# Side-chain swaps in a nanobody against glycine cleavage system H protein

A loop glutamate stood out on the target, the glycine cleavage system H protein of a Chloroflexota bacterium. The starting nanobody met it with both CDR1 and CDR2, while CDR3 reached the neighbouring strands and a helix.

Target: MPNNPTDLKYSESHEWVKLDGGEATLGVTAYAVEHLGDMVYAEFPNPGTILNAGDVAGTLESVKAAADLFTPVGGTVIAKNDAVEGDPALLNRDPYGAWLLKLTLSDPSQLDKLMDAVTYDAYEASQ

Starting nanobody: QVQLVQSGGGLVQAGGSLRLSCAASVRITSFARMGWYRQAPGKQRELVADIGFTDSADYADSGKGRFTISRDNAKNTVYLQMNRLKPEDTAVYYCHARSPFSRREDAWGQGTQVTVSS

The two are predicted to dock like this:
């Protein structure tokens, strides 16, 4: 069985993407959270922001490191998770439940470049 | 500090080929992507090609069909094979490694001159 959820797609920068129709939900993997440590700060763009694939889409900070949130797919932000901005430690407790952004996709074919769970498990192990 | 050591390059006649190499001081699987940018005099640095873990490669239109990027994880090295070179390909070529966590952790090679004579 894969260690990471099988219904998600994964980026080389350790974001997960869940597709639901023409909308994508974005978060970070348990591996990314473990690398960062105890999360203390998160900041995400407001709804209406237009992003291109590969753009920095926010900031995550832990007690030991700062990281960029990258979006693997382009689109318009339709929601950000205020609960995570208010309590970044949610990422430590449940990285796959602690979604960060929801986007309307501009180009769904960009998902074809992302890894499935089996491939991401191998990528994670190679890190 | 990550080091990217470039080799290859030089002077070649139009229609010729060159192979660029970039060796990393760490395992290249620690990067999200590795690849090459180039900068001609008076122009902005532009992406040429990059490659990720699944050997998924992206190519700029200027080199598509002529350039091939590949990697050898055992040697911590990426390669850019450049065929059918044109004078327009004359530039300094920079190896680039994209950090999975922060843009400020990206690494760059020292640069390799490629000169294509007509």
């Amino acid at each position: 069985m894969p260690n990471n959820p099988t219904d998600l797609k994964y980026s080389e920068s350790h974001e997960w993407v869940k597709l639901d129709g023409g909308e994508a939900t974005l978060g970070v993997t348990a591996y990314a959270v473990e690398h960062l440590g105890d999360m203390v700060y998160a900041e995400f763009p407001n709804p209406g922001t237009i992003l291109n694939a590969g753009d920095v889409a926010g900031t995550l900070e832990s007690v030991k490191a700062a990281a960029d949130l990258f979006t693997p797919v382009g689109g318009t932000v339709i929601a950000k998770n205020d609960a995570v901005e208010g309590d970044p430690a949610l990422l430590n407790r449940d990285p796959y439940g602690a979604w960060l952004l929801k986007l309307t996709l501009s180009d769904p074919s960009q998902l074809d470049k992302l890894m499935d769970a089996v491939t991401y498990d191998a990528y994670e192990a190679s890190q | 500090q990550v080091q990217l050591v470039q080799s290859g390059g030089g002077l070649v006649q139009a229609g010729g080929s060159l192979r660029l190499s970039c060796a990393a001081s760490v395992r290249i699987t620690s990067f999200a992507r590795m690849g090459w940018y180039r900068q001609a005099p008076g122009k902005q640095r532009e992406l040429v090609a990059d490659i990720g873990f699944t050997d998924s490669a992206d190519y700029a239109d200027s080199g598509k069909g002529r350039f091939t990027i590949s990697r050898d994880n055992a040697k911590n090295t990426v390669y850019l094979q450049m065929n059918r070179l044109k004078p327009e390909d004359t530039a300094v070529y920079y190896c680039h490694a994209r950090s999975p966590f922060s843009r400020r952790e990206d690494a760059w090679g020292q640069g390799t001159q490629v000169t294509v004579s007509s």

Structures and outcomes alike came from comparing computed models of the interface, not from measurement. Numbering is sequential along each chain rather than by an antibody scheme.

## p.Thr29Ser, p.Ala32Pro and p.Arg103Pro

Binder Thr29 contacted target Ser126 and Gln127, binder Ala32 rested on target Glu12, and binder Arg103 spanned target Gly54, Val56, Asp68 and Phe70. Predicted affinity fell sharply. No reliable pose emerged, perhaps because the prolines distorted their loops.

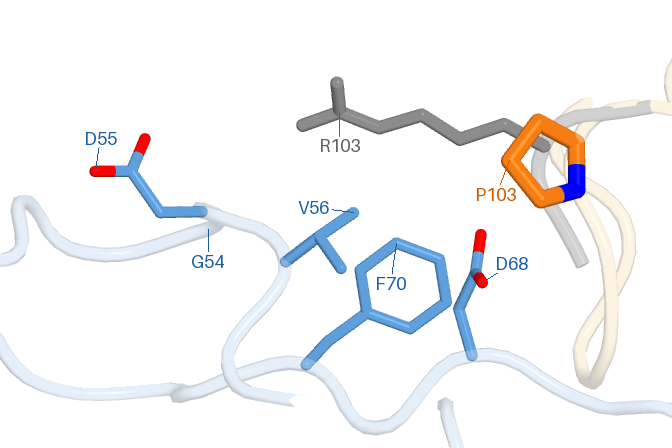
The p.Arg103Pro swap near target Gly54, Asp68 and Phe70, with the old side chain gray, the new orange and the target blue. Only one of the repeated predictions is pictured each time, with dashes for its possible hydrogen bonds; the text follows the consensus of the predictions, so the two can differ.

## p.Phe101Trp

Binder Phe101 lay against target His14, Ala32 and His35, pairing backbones with Asp68. The complex was predicted to be tighter, and this variant became the working design. Tryptophan kept those contacts and added target Tyr31, while binder Ser102 gained a hydrogen bond to target Asp68. The larger ring probably covered this patch better.

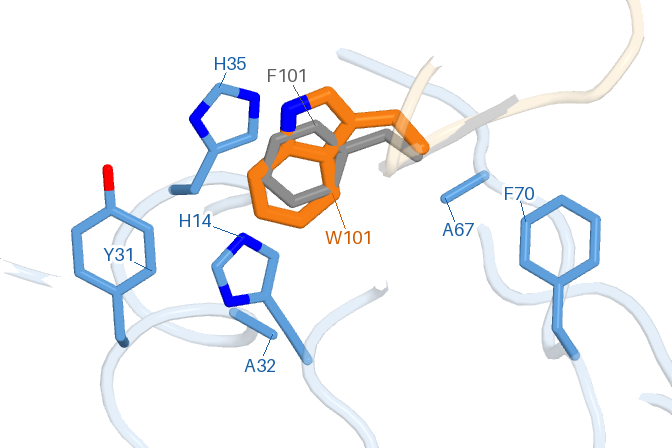
The p.Phe101Trp swap among target His14, Tyr31, Ala32 and His35.

## p.Arg33Trp, p.Gly52Ala, p.Phe53Tyr and p.Ser102Lys

Target Glu12 formed a salt bridge with binder Arg33, grazed Gly52 and hydrogen-bonded to the Phe53 backbone; binder Ser102 bonded to target Asp68. On this prediction, the swaps would make binding much weaker. The pose was uncertain, though losing the salt bridge was a plausible cause.

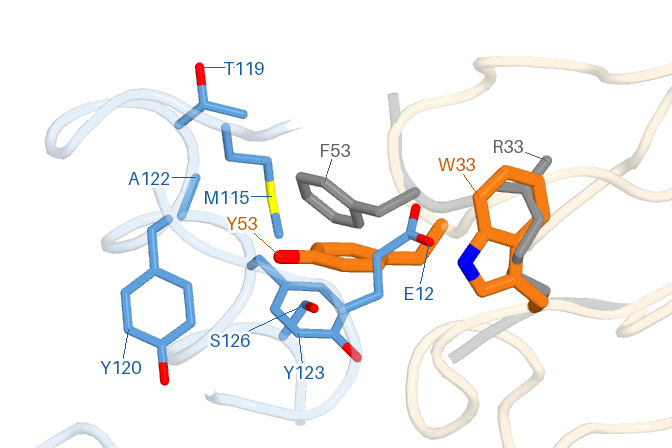
The p.Phe53Tyr and p.Arg33Trp swaps, overlaid on the earlier pose, near target Glu12 and Tyr123.

## p.Ser56His

Binder Ser56 only brushed target Glu12. Set against the working design, the variant was about equal in predicted binding and was not kept. Histidine merely grazed target Lys113, apparently adding little.

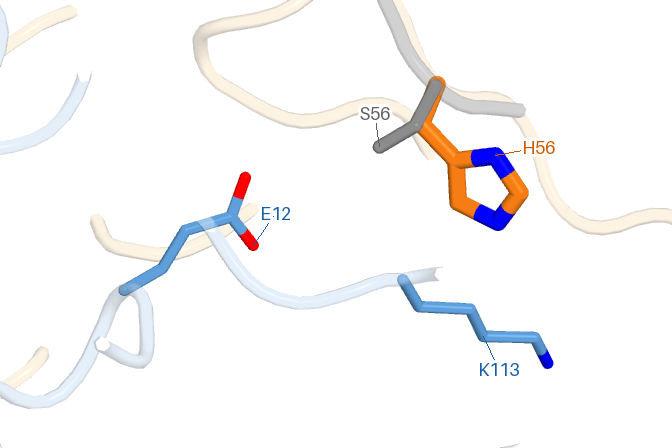
The p.Ser56His swap near target Glu12 and Lys113.

## p.Ala32Gly, p.Phe53Tyr and p.Trp101Phe

Binder Ala32 leaned on target Glu12, binder Phe53 on target Ala122 and Tyr123, and binder Trp101 on the patch around target Tyr31. The swaps seemed to hurt modelled binding badly. Packing at binder position 32 faded, and the Tyr31 contact and binder Ser102's hydrogen bond vanished. Both smaller side chains probably contributed.

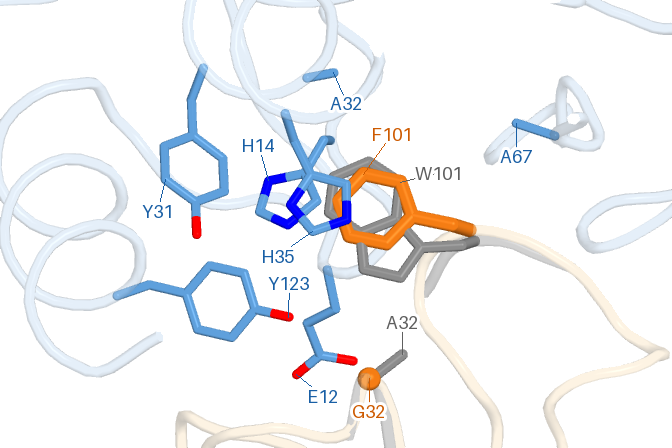
The p.Trp101Phe and p.Ala32Gly swaps near target Glu12, His14 and Tyr31.

## p.Phe31Ile, p.Arg33Ile, p.Phe53Gly and p.Arg103Tyr

Binder Phe31 skimmed target Tyr123 and Gln127, binder Arg33 and Phe53 held target Glu12, and binder Arg103 reached target Gly54, Asp68 and Phe70. The variant lost much of its predicted affinity. It could not be placed reliably, plausibly because several anchors went together.

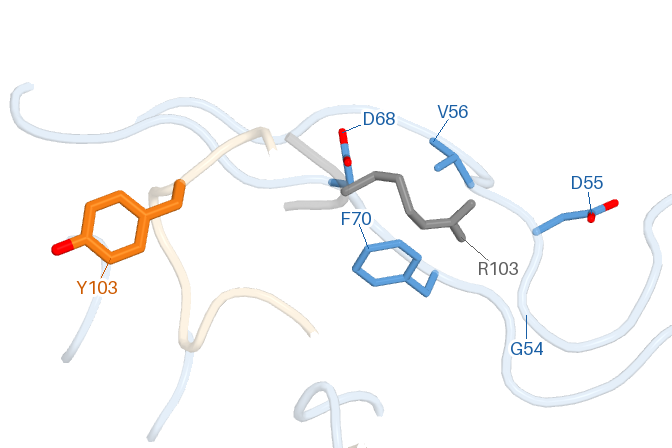
The p.Arg103Tyr swap, overlaid on the earlier pose, near target Gly54 and Phe70.

## p.Ser30Met, p.Ala32Thr, p.Arg33Gly and p.Arg103Tyr

Binder Ser30 grazed target Gln127, binder Ala32 and Arg33 engaged target Glu12, and binder Arg103 bonded to the target's Gly54 backbone. Computed affinity dropped steeply. There was no dependable pose, but the loss of both arginines was again a suspect.

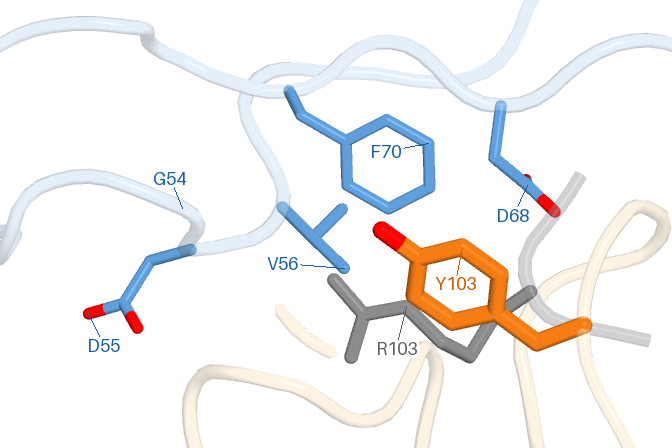
The p.Arg103Tyr swap near target Gly54, Val56 and Phe70.

## p.Phe53Tyr

Binder Phe53 laid its ring on target Ala122 and Tyr123 and offered its backbone to Glu12. The modelled complex was about as tight as before, and the swap was left out. Tyrosine made the same contacts, suggesting a tolerated but idle hydroxyl.

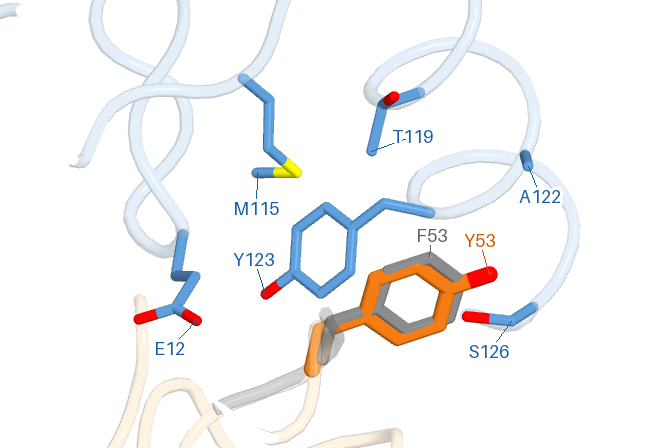
The p.Phe53Tyr swap beside target Glu12, Ala122 and Tyr123.

## p.Arg27Lys, p.Ala32Leu, p.Arg33Asn and p.Phe53Ser

Binder Arg27 bonded to the target's Ser126 backbone, and the other three surrounded target Glu12. The prediction made binding far weaker. Leucine touched target Glu12 and Ser13, and serine hydrogen-bonded to Glu12. That apparently could not replace the salt bridge, the ring packing and the bonds from binder Arg27 and Thr29 to target Ser126.

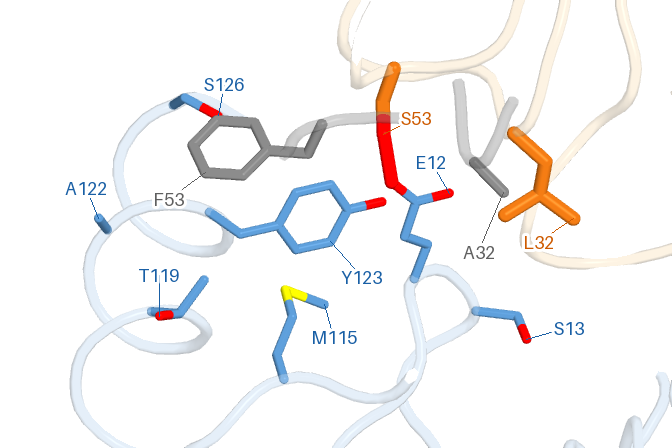
The p.Phe53Ser and p.Ala32Leu swaps near target Glu12, Ser13 and Tyr123.

## p.Arg27Thr, p.Pro100Ser and p.Arg103Gln

Binder Arg27 and Arg103 bonded to the target backbone at Ser126 and Gly54 respectively, while binder Pro100 sat loosely near target His14, Tyr123 and Gln127. Against the working design, predicted binding was far inferior. Serine hydrogen-bonded to target His14 and Gln127, and glutamine to His35. Losing the arginines' contacts, and binder Thr29's bond to target Ser126, probably outweighed those gains.

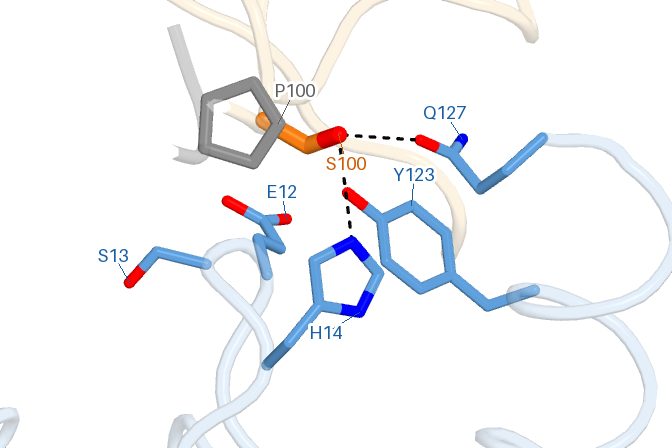
The p.Pro100Ser swap near target His14 and Gln127.

## p.Phe53Tyr, p.Pro100Gln and p.Glu105Asn

Binder Phe53 rested on target Ala122 and Tyr123; binder Pro100 made only glancing contacts and Glu105 no lasting ones. The swaps seemed to help predicted binding, and all were carried forward.

Glutamine hydrogen-bonded to target His14, Tyr123 and Gln127, tyrosine traded target Ala122 for Thr119, and binder Arg103 picked up target Val56. With the asparagine unengaged and the tyrosine neutral alone, glutamine's amide, both donor and acceptor, was the likeliest contributor, though no variant isolated it.

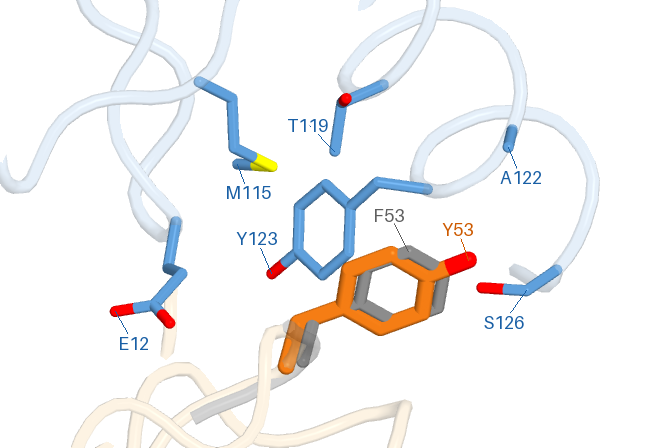
The p.Phe53Tyr swap beside target Glu12, Thr119 and Tyr123.

## p.Ala32Tyr

The small binder Ala32 sat against target Glu12. This variant lost a great deal of predicted affinity. Yet tyrosine touched target Glu12 and Ser13, and contacts appeared elsewhere, including binder Trp101 on target Ala67. The contacts did not explain the loss; crowding around the glutamate was one possibility.

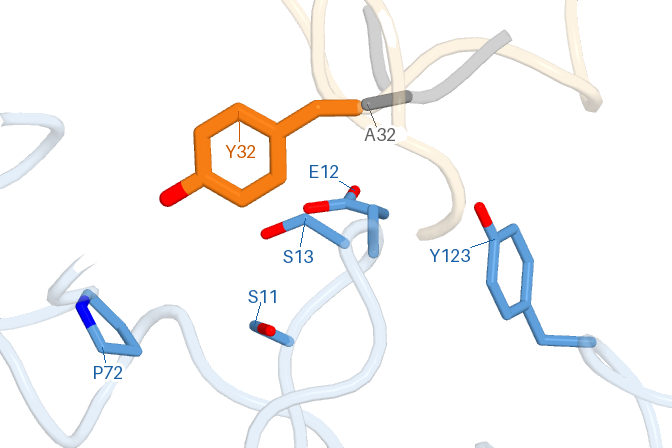
The p.Ala32Tyr swap near target Glu12, Ser13 and Pro72.

## p.Ile28Leu, p.Ser56His, p.Arg98Gln and p.Ser102Val

Binder Ile28 and Arg98 had no steady partners, Ser56 brushed target Glu12, and binder Ser102 bonded to target Asp68. Predicted affinity rose, and all four swaps joined the working design.

Histidine now lay against target Asp112 and Lys113, glutamine grazed Ser13 and Phe70, valine skimmed the target strand around Asp68, and leucine stayed unengaged. The serine's hydrogen bond thus looked dispensable. Histidine had been neutral alone, so any benefit from it presumably depended on other changes.

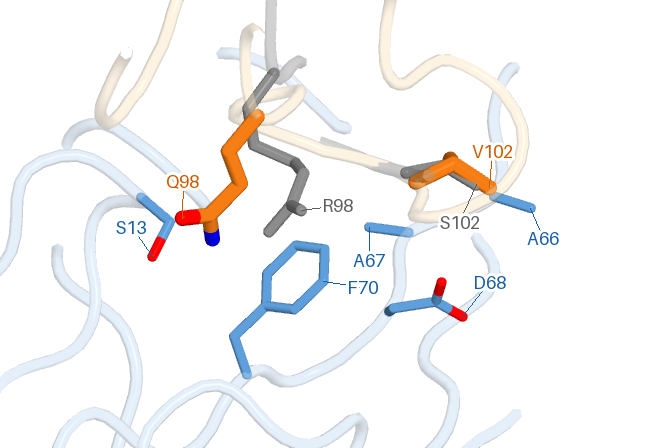
The p.Ser102Val and p.Arg98Gln swaps near target Ser13, Asp68 and Phe70.

## p.Phe31Trp, p.Tyr53Thr, p.His56Asp and p.Val102His

Binder Tyr53 covered target Thr119 and Tyr123, binder His56 met target Asp112 and Lys113, and binder Phe31 and Val102 touched only lightly. On this prediction, binding would be much weaker. No pose was trustworthy; removing the tyrosine ring and placing an acid near target Asp112 could both have hurt.

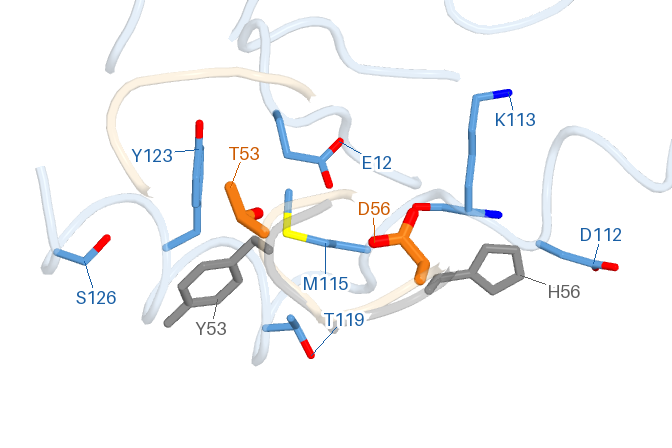
The p.Tyr53Thr and p.His56Asp swaps, overlaid on the earlier pose, near target Asp112, Lys113 and Tyr123.

## p.Asp58Glu

Binder Asp58, originally salt-bridged to target Lys113, by now only grazed it. Beside the working design, the variant's computed binding was far poorer, and its pose was unresolved. So faint a contact did not explain why one extra methylene cost so much.

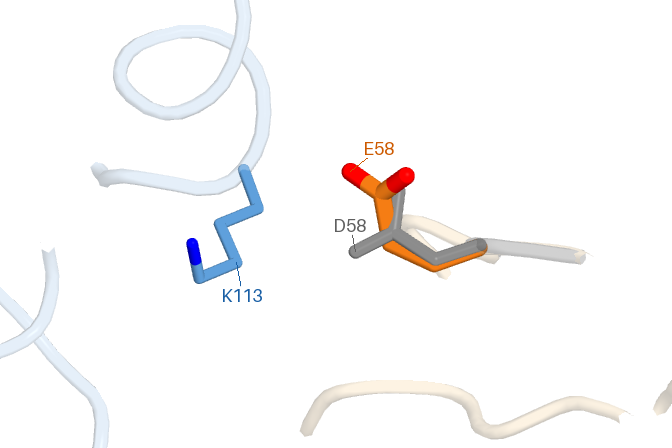
The p.Asp58Glu swap, overlaid on the earlier pose, near target Lys113.

## p.Arg33Tyr

Binder Arg33 still paired its charge with target Glu12. This swap alone seemed to damage predicted binding severely, leaving no reliable pose. A neutral ring cannot form a salt bridge, a likely reason that also fitted the tryptophan, isoleucine, glycine and asparagine variants.

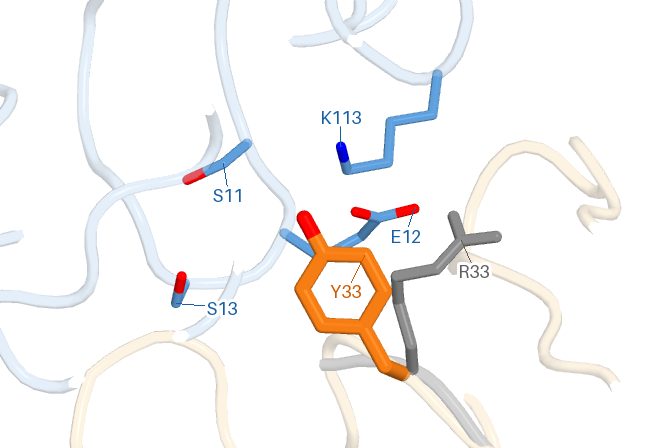
The p.Arg33Tyr swap, overlaid on the earlier pose, near target Glu12.

## p.Tyr53Phe, p.Gln100Pro, p.Trp101Phe and p.Val102Ser

Before these reversions, binder Tyr53 and Gln100 shared target Tyr123, binder Trp101 reached target Tyr31, and binder Val102 skimmed target Asp68. The variant lost much of its expected affinity. The glutamine's hydrogen bonds and the Tyr31 contact disappeared, as did binder His56's packing against target Asp112. Renewed contact between binder Thr29 and target Ser126 apparently could not compensate.

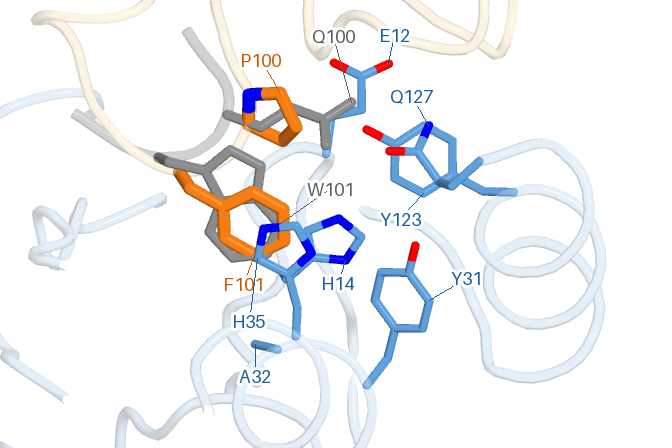
The p.Trp101Phe and p.Gln100Pro swaps near target His14, Tyr31 and Gln127.

## The final design and the target's preferences

The best design combined p.Ile28Leu, p.Phe53Tyr, p.Ser56His, p.Arg98Gln, p.Pro100Gln, p.Phe101Trp, p.Ser102Val and p.Glu105Asn. It was predicted to bind far better than the starting nanobody, with a confidently modelled interface.

Final nanobody: QVQLVQSGGGLVQAGGSLRLSCAASVRLTSFARMGWYRQAPGKQRELVADIGYTDHADYADSGKGRFTISRDNAKNTVYLQMNRLKPEDTAVYYCHAQSQWVRRNDAWGQGTQVTVSS

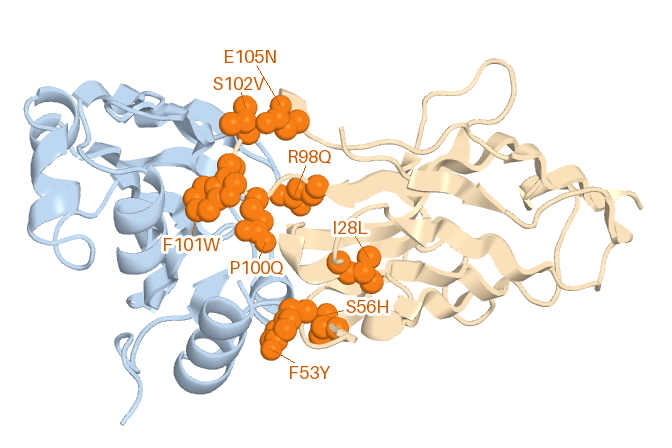
The final complex, with the target pale blue, the binder pale orange and side chains changed from the start as orange spheres.

Around target Glu12, the predictions favored a binder with arginine at 33 for the salt bridge, a compact alanine at 32, and phenylalanine or tyrosine at 53 to cover target Tyr123. In CDR3 they favored tryptophan at 101 to reach target Tyr31. On the evidence of combined swaps, they also favored a hydrogen-bonding glutamine at binder position 100, arginines at 27 and 103 to reach the target backbone, and possibly histidine at 56.

They argued against a neutral residue at binder position 33, bulk at 32, a small side chain at 53 and glutamate at 58. Extra contacts alone were a poor guide: the predicted gains all came with the existing anchors left in place.